Recognition of a CggR N-terminal DNA binding domain by a minibinder

Target, an archaeal CggR N-terminal DNA binding domain-containing protein: MVFERIENELELLERHIIVLQKVIKNAPVGIRKIADETKISKHKIRYSLRVLEHKGMITPTAHGANPTEKAREFQEQLEDKINRIKEKIEELENKIYK

Starting binder, 89 residues: GDEDEDDDWSRDDEALKALVESEIAFAESVIRRVRRIADDGDDDDDDDEDEDDIEELLDASLKTAVFVVLFGDDETLDAYLDVLFRLLV

A model of the two together, with the target as the first chain:
Amino acid sequence: MVFERIENELELLERHIIVLQKVIKNAPVGIRKIADETKISKHKIRYSLRVLEHKGMITPTAHGANPTEKAREFQEQLEDKINRIKEKIEELENKIYK
Amino acid sequence: GDEDEDDDWSRDDEALKALVESEIAFAESVIRRVRRIADDGDDDDDDDEDEDDIEELLDASLKTAVFVVLFGDDETLDAYLDVLFRLLV
Repeated sequence: MVFERIENELELLERHIIVLQKVIKNAPVGIRKIADETKISKHKIRYSLRVLEHKGMITPTAHGANPTEKAREFQEQLEDKINRIKEKIEELENKIYK
Repeated sequence: GDEDEDDDWSRDDEALKALVESEIAFAESVIRRVRRIADDGDDDDDDDEDEDDIEELLDASLKTAVFVVLFGDDETLDAYLDVLFRLLV
């Protein structure tokens, strides 16, 4: 179903953002600490870290992940991105409820 | 015991690496398609109503949501949301 797919993708998006925020706040940070703090399984965190690395948001080290300048720029812009998404959702709600 | 291995997440993960690269390449191709749809303003240049094509485009678009939010600029996000909401309605 379409809504079930939407929920699954929203969960994935949330996971990547949570993992990135843990790296920014706690660097250098490894999978065990992220899993303990977030209750996300280690294999899902490993996938998220690999996506983030491929897109230049984090760098691996022997002691865990460190954020890049791109990650810090993303953190600064995150509130604006969320507000834009909220605005679009409100537009959709207005069409539905009115 | 195994904390050093878990903390060194970058090691020896070629299958995951290839999967991630493939998924990102797919997402980038979908974003290009979505931006064309948004730029054309209206996508009734194809005719229609193949629900399988619409559902397939919607599924592909949903898989790009992560990429758009994490890596897209504001113009890409706006175009993506406009097209996505048209597909949902």

The site is mostly helical. The binder's opening loop reaches target I31, L49 and P60, and its first helix lies along target R46, Y47, R50 and H54. Its second helix crosses target R5, L13 and K55, and its third follows target R84 to L92. All structures and outcomes here are computed, and none has been measured. Each mutant is compared with the working design, the best binder so far, and edited positions are always the binder's.

1. D7E/D8E lengthens two loop aspartates that graze the target around T61 and A62. The mutant ranks about level with the start and is set aside. E7 still only brushes the target and E8 has no lasting contact, so the extra reach seems to offer little.

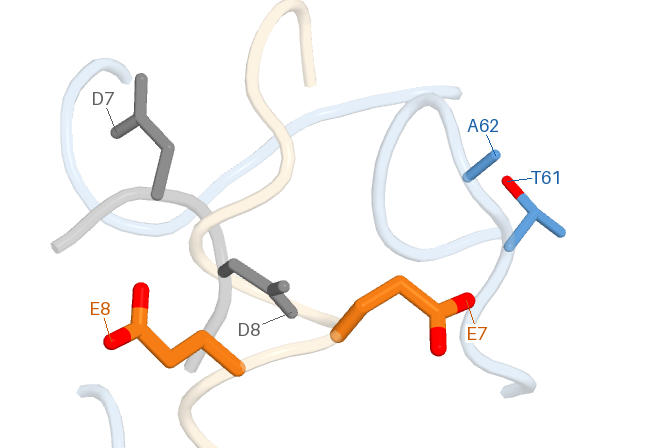
D7E/D8E near target T61 and A62, with the old binder overlaid on the new pose, old side chains gray, new ones orange and target residues blue. Here and below, any dashes link polar atoms that lie close in one sampled model; only those that persist from model to model count as bonds in the text.

2. L19F/V89F replaces L19, which has no regular partner, and terminal V89, which skims target L92. Predicted affinity is essentially unchanged, and neither edit is kept. F19 meets target Y47 and F89 meets target I96, but these contacts may be too peripheral to matter.

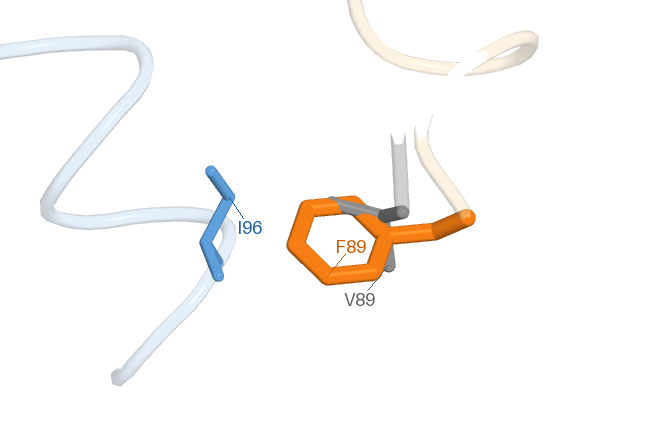
V89F beside target I96, with the old binder overlaid on the new pose.

3. L70M alters a second-helix leucine nestled against target L13, H16, I17 and F74. Predicted affinity is higher, and this becomes the working design. M70 has the same partners, so the gain probably comes from fit: an unbranched, flexible side chain can follow a hydrophobic pocket more closely.

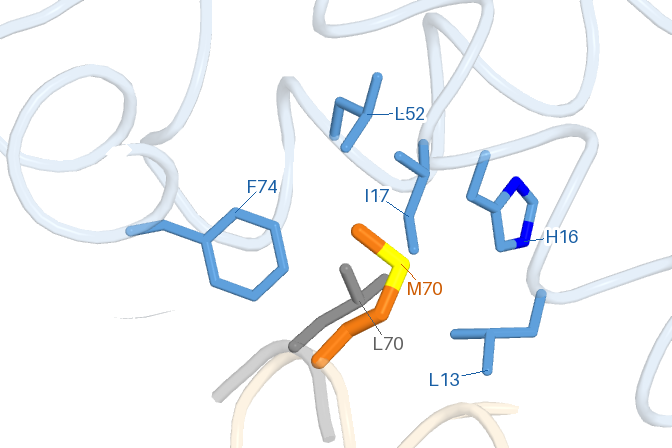
L70M among target L13, H16, I17, L52 and F74.

4. V66A/M70L trims a valine lying on target E9, L12 and L13 and restores leucine in the neighboring pocket. The mutant ties with the working design, which stays. A66 gains a backbone hydrogen bond to target E9, and binder L62 and A65 pick up packing, while binder D82 loses its salt bridge to target K88. Since leucine alone ranks below methionine, alanine may be compensating.

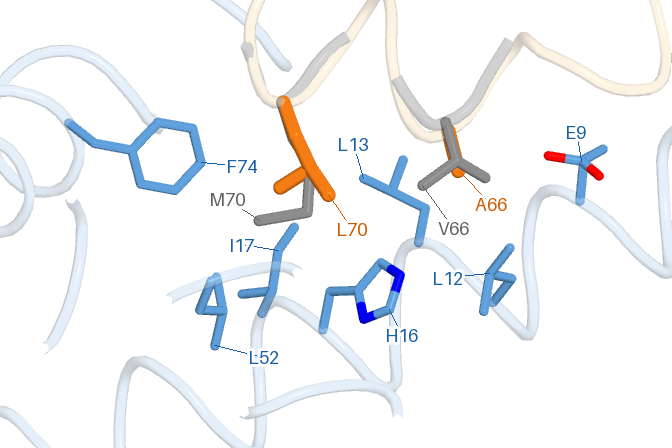
V66A/M70L with target E9, L12, L13, H16, I17 and F74.

5. L58A shortens a second-helix leucine that only grazes target V2. The mutant scores below the working design and is dropped. A58 makes no lasting contact. So small a loss hardly explains the result; the leucine may also support the binder's fold.

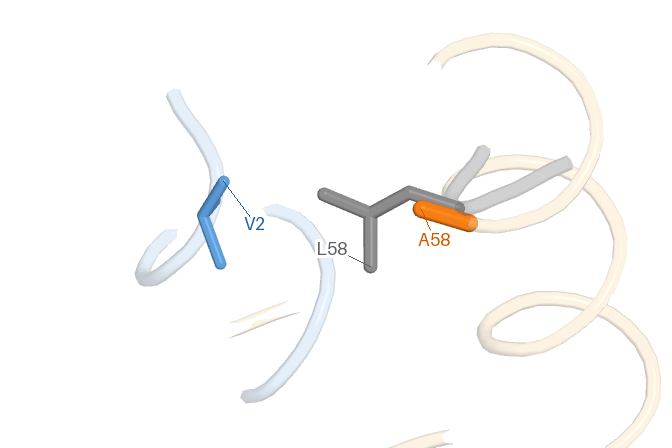
L58A near target V2.

6. V66I/L81V enlarges the valine on target E9, L12 and L13 and shrinks a third-helix leucine on target I85 and K88. Predicted affinity is lower, and both edits are discarded. I66 keeps its partners, but V81 no longer reaches target I85, and binder V69 loses its backbone hydrogen bond to target K81. Crowding at 66 or a gap at 81 could be responsible.

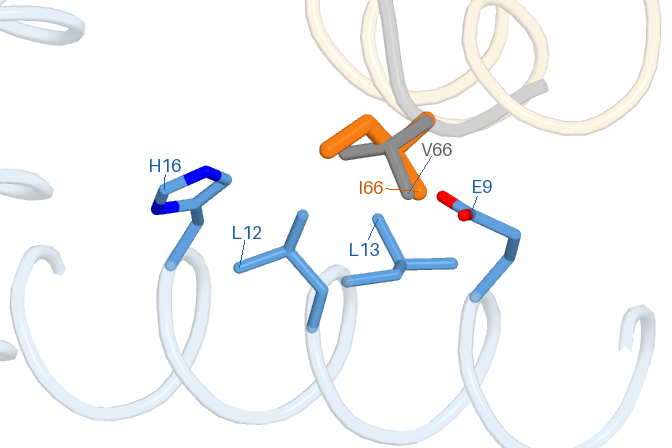
V66I against target E9, L12, L13 and H16.

7. F71I/D74T replaces a ring resting on target V51, L52, K55 and M57, and an aspartate with no settled partner. This mutant ranks lower and is not retained. I71 merely brushes target K55, and T74 finds no steady contact. The likelier cause is that isoleucine cannot cover the surface the ring did.

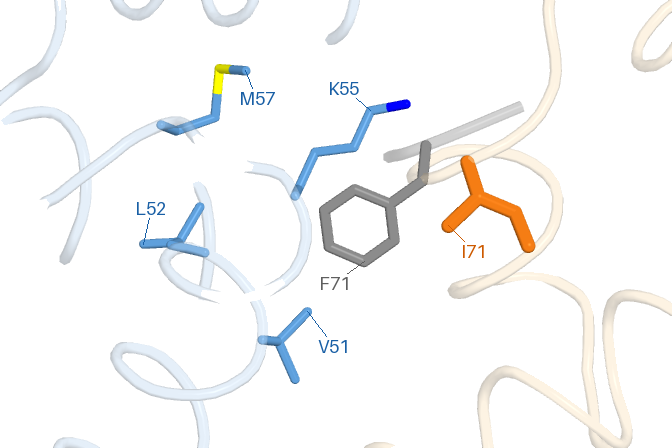
F71I with target V51, L52, K55 and M57.

8. S10Q/L77D changes a loop serine on target P60 and a third-helix leucine on target I85. The mutant scores far below the working design and is abandoned. No reliable complex is predicted, so new contacts cannot be read. Forcing a charge against an isoleucine is a plausible cause, though the edits are not separated.

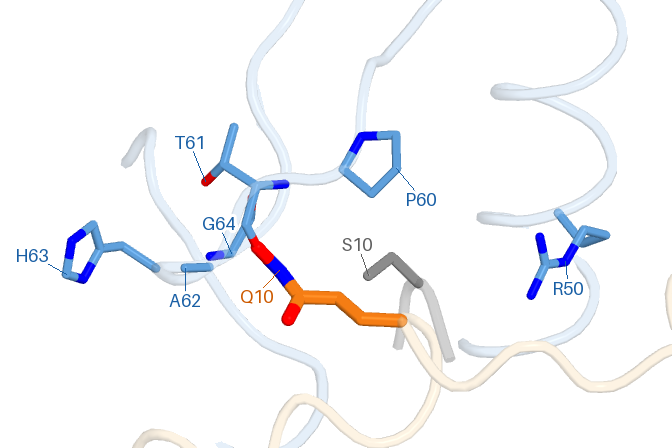
S10Q with target R50 and the stretch from P60 to G64.

9. L16E/L62N puts polar groups in place of leucines that lie against target R46 and Y47, and target R5, respectively. Predicted affinity is lower, so the working design stands. E16 forms salt bridges with target R46 and R50 but leaves Y47, and N62 only skims target E9 and L12. Exposed ion pairs may not repay the lost nonpolar packing.

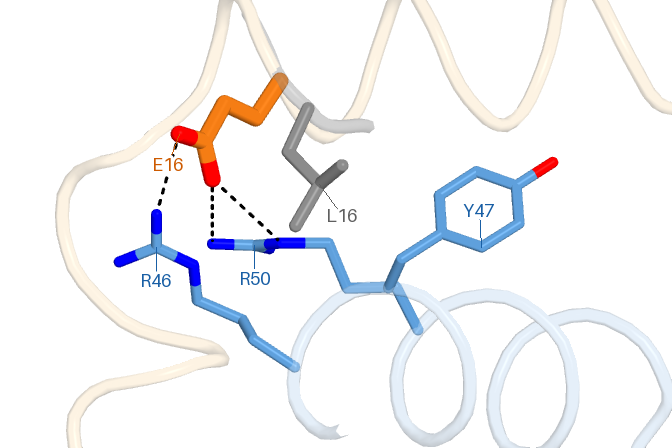
L16E with target R46, Y47 and R50.

10. L16D/K63H replaces the same leucine on target R46 and Y47, along with a lysine close to the like charge of target R5. The pair ranks lower and is left behind. D16 hardly reaches target R50, and H63 just grazes target E9. Both acidic replacements at 16 accompany a decline, suggesting a preference for a nonpolar side chain, though neither is tested alone.

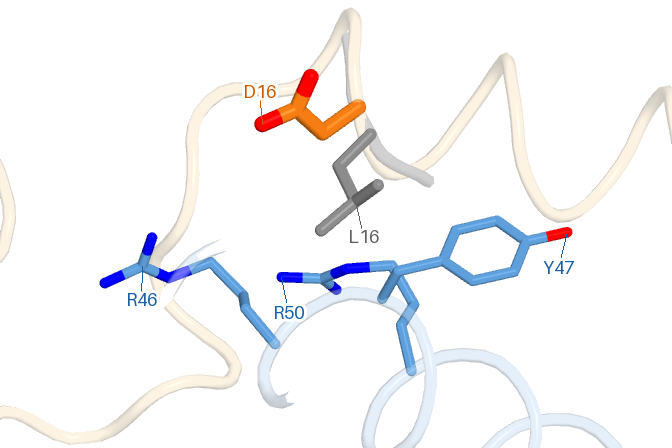
L16D with target R46, Y47 and R50.

11. D74N neutralizes the aspartate at the start of the third helix, which has no steady partner. The ranking holds about even, and the edit is not adopted. N74 and binder L77 now lean on target R84, apparently to little effect.

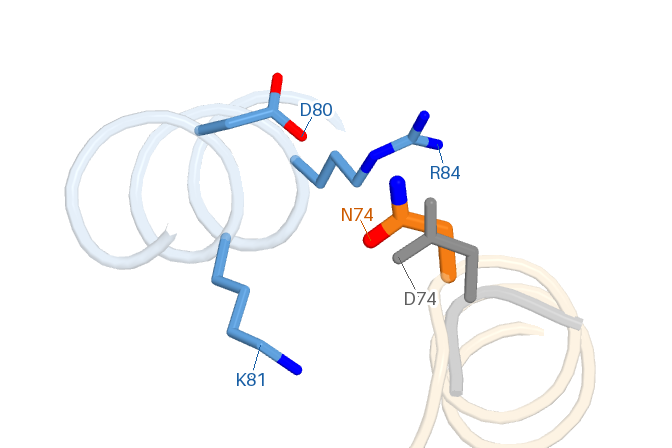
D74N near target D80, K81 and R84.

12. K63A/M70A truncates the lysine near target R5 and the methionine against target L13, H16, I17 and F74. Predicted affinity is far lower, and the mutant is discarded. No dependable placement on the target emerges. Emptying the hydrophobic pocket is the probable cause, although K63A may contribute.

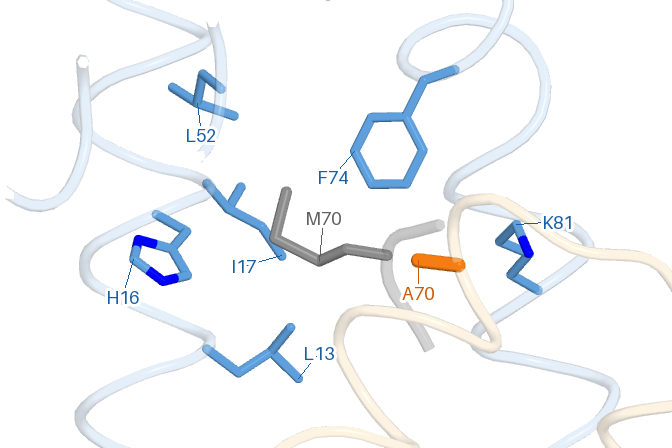
M70A, laid onto the earlier design's pose, with target L13, H16, I17 and F74.

13. K17E/E23D reverses the charge of a first-helix lysine lying on target R50 and shortens a glutamate hydrogen-bonded to target Y47. The mutant scores above the working design and replaces it. E17 forms a salt bridge with target R50 and a hydrogen bond to target H54. D23 keeps the bond to Y47, against which binder L19 now rests. Turning repulsion into attraction is a likely benefit, but E23D may share the credit.

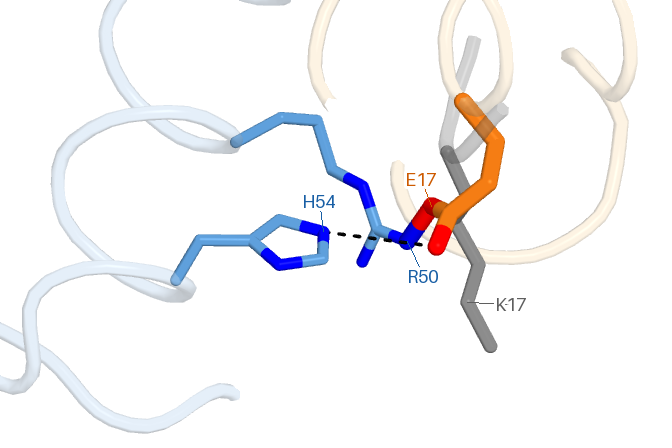
K17E with target R50 and H54.

14. K63S/D74N removes the positive charge near target R5 and an acid now grazing target R84. Predicted affinity stays about the same, and neither edit carries forward. S63 hydrogen-bonds to target R5, and N74 lies against R84. The like-charge pairing at 63 seems to cost little, perhaps because it is open to water.

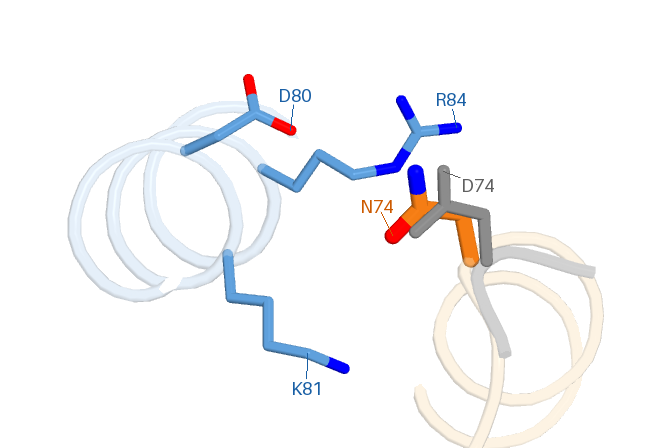
D74N beside target D80, K81 and R84.

15. W9F/D59E shrinks a loop tryptophan spanning target I31, L49, E53, I58, P60 and A65, and lengthens an aspartate paired with target R5. The two designs rank alike, so the working design remains. F9 gives up I31 and E53 but adds a backbone hydrogen bond to target R50, while E59 preserves the salt bridge. Tryptophan's full bulk appears dispensable.

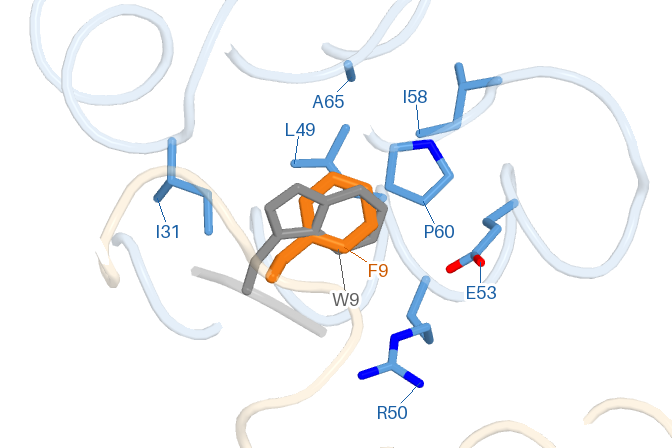
W9F among target I31, L49, R50, E53, I58, P60 and A65.

16. S10R/D74N replaces residues that lightly touch target R50 and R84, respectively. There is no clear change in rank, and the mutant is set aside. R10 rests on target P60 and forms a salt bridge with target E53, but also approaches the positive R50; these effects may cancel. N74 again leans on target R84.

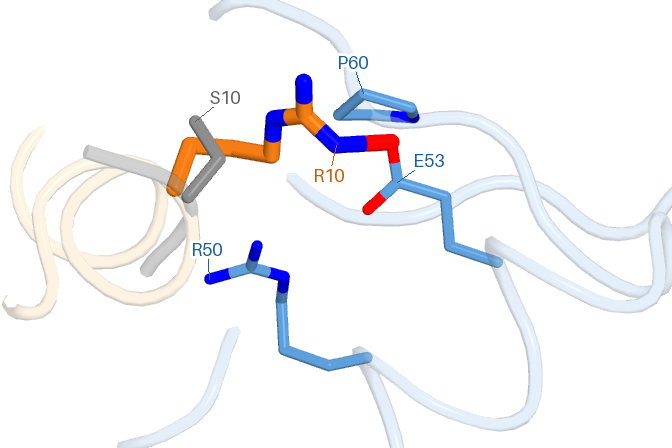
S10R with target R50, E53 and P60.

17. W9L/V66A reduces both the tryptophan on the target patch around I31, L49 and P60 and the valine on target E9, L12 and L13. Predicted affinity is higher, and both edits are kept. L9 holds target I31, L49, P60 and A65 and adds G64, while leaving E53 and I58. As in mutant 4, A66 makes a backbone hydrogen bond to target E9, and binder L62 and A65 gain packing. The second helix may sit closer, but neither edit is isolated.

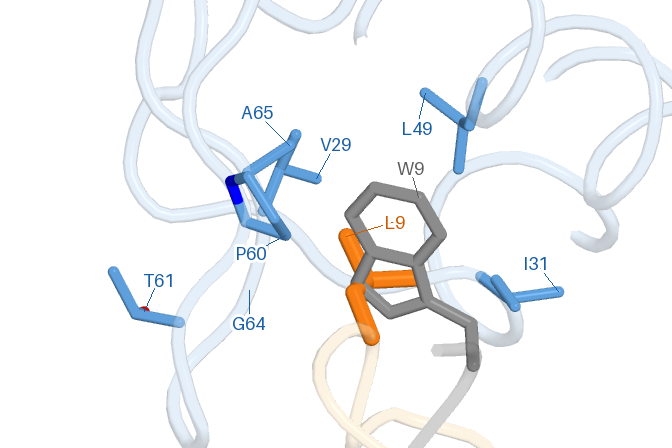
W9L among target V29, I31, L49, P60, T61, G64 and A65.

The best design carries W9L/K17E/E23D/V66A/L70M and ranks far higher than the start, with a confidently predicted interface: GDEDEDDDLSRDDEALEALVESDIAFAESVIRRVRRIADDGDDDDDDDEDEDDIEELLDASLKTAAFVVMFGDDETLDAYLDVLFRLLV

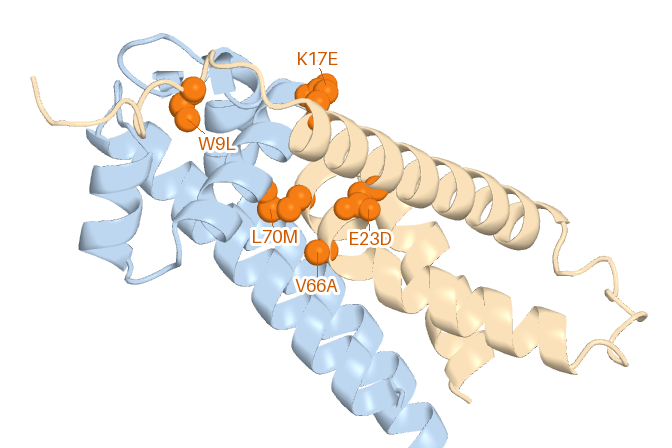
The whole final complex, with the target pale blue, the binder pale orange and side chains that differ from the start as orange spheres.

The predictions favor a binder that fills this target's hydrophobic patches with well-sized side chains. Methionine at binder position 70 best suits the pocket formed by target L13, H16, I17 and F74. Mostly on the evidence of paired edits, the binder also does best with phenylalanine at 71 over target V51 and M57, alanine at 66 against target L12 and L13, and leucine at 9 by target L49 and P60. Leucines at 16, 62, 77 and 81 appear worth keeping, as does L58 despite its slight contact.

Around that core, the predictions favor an acid at binder position 17 facing target R50 and H54, and a hydrogen-bonding acid at 23 for target Y47. They disfavor shrinking the side chains at 70 and 71 or trading packed leucines for polar groups, even where salt bridges result. Extra contacts at the rim, from positions such as 74 and 89, bring no clear predicted gain.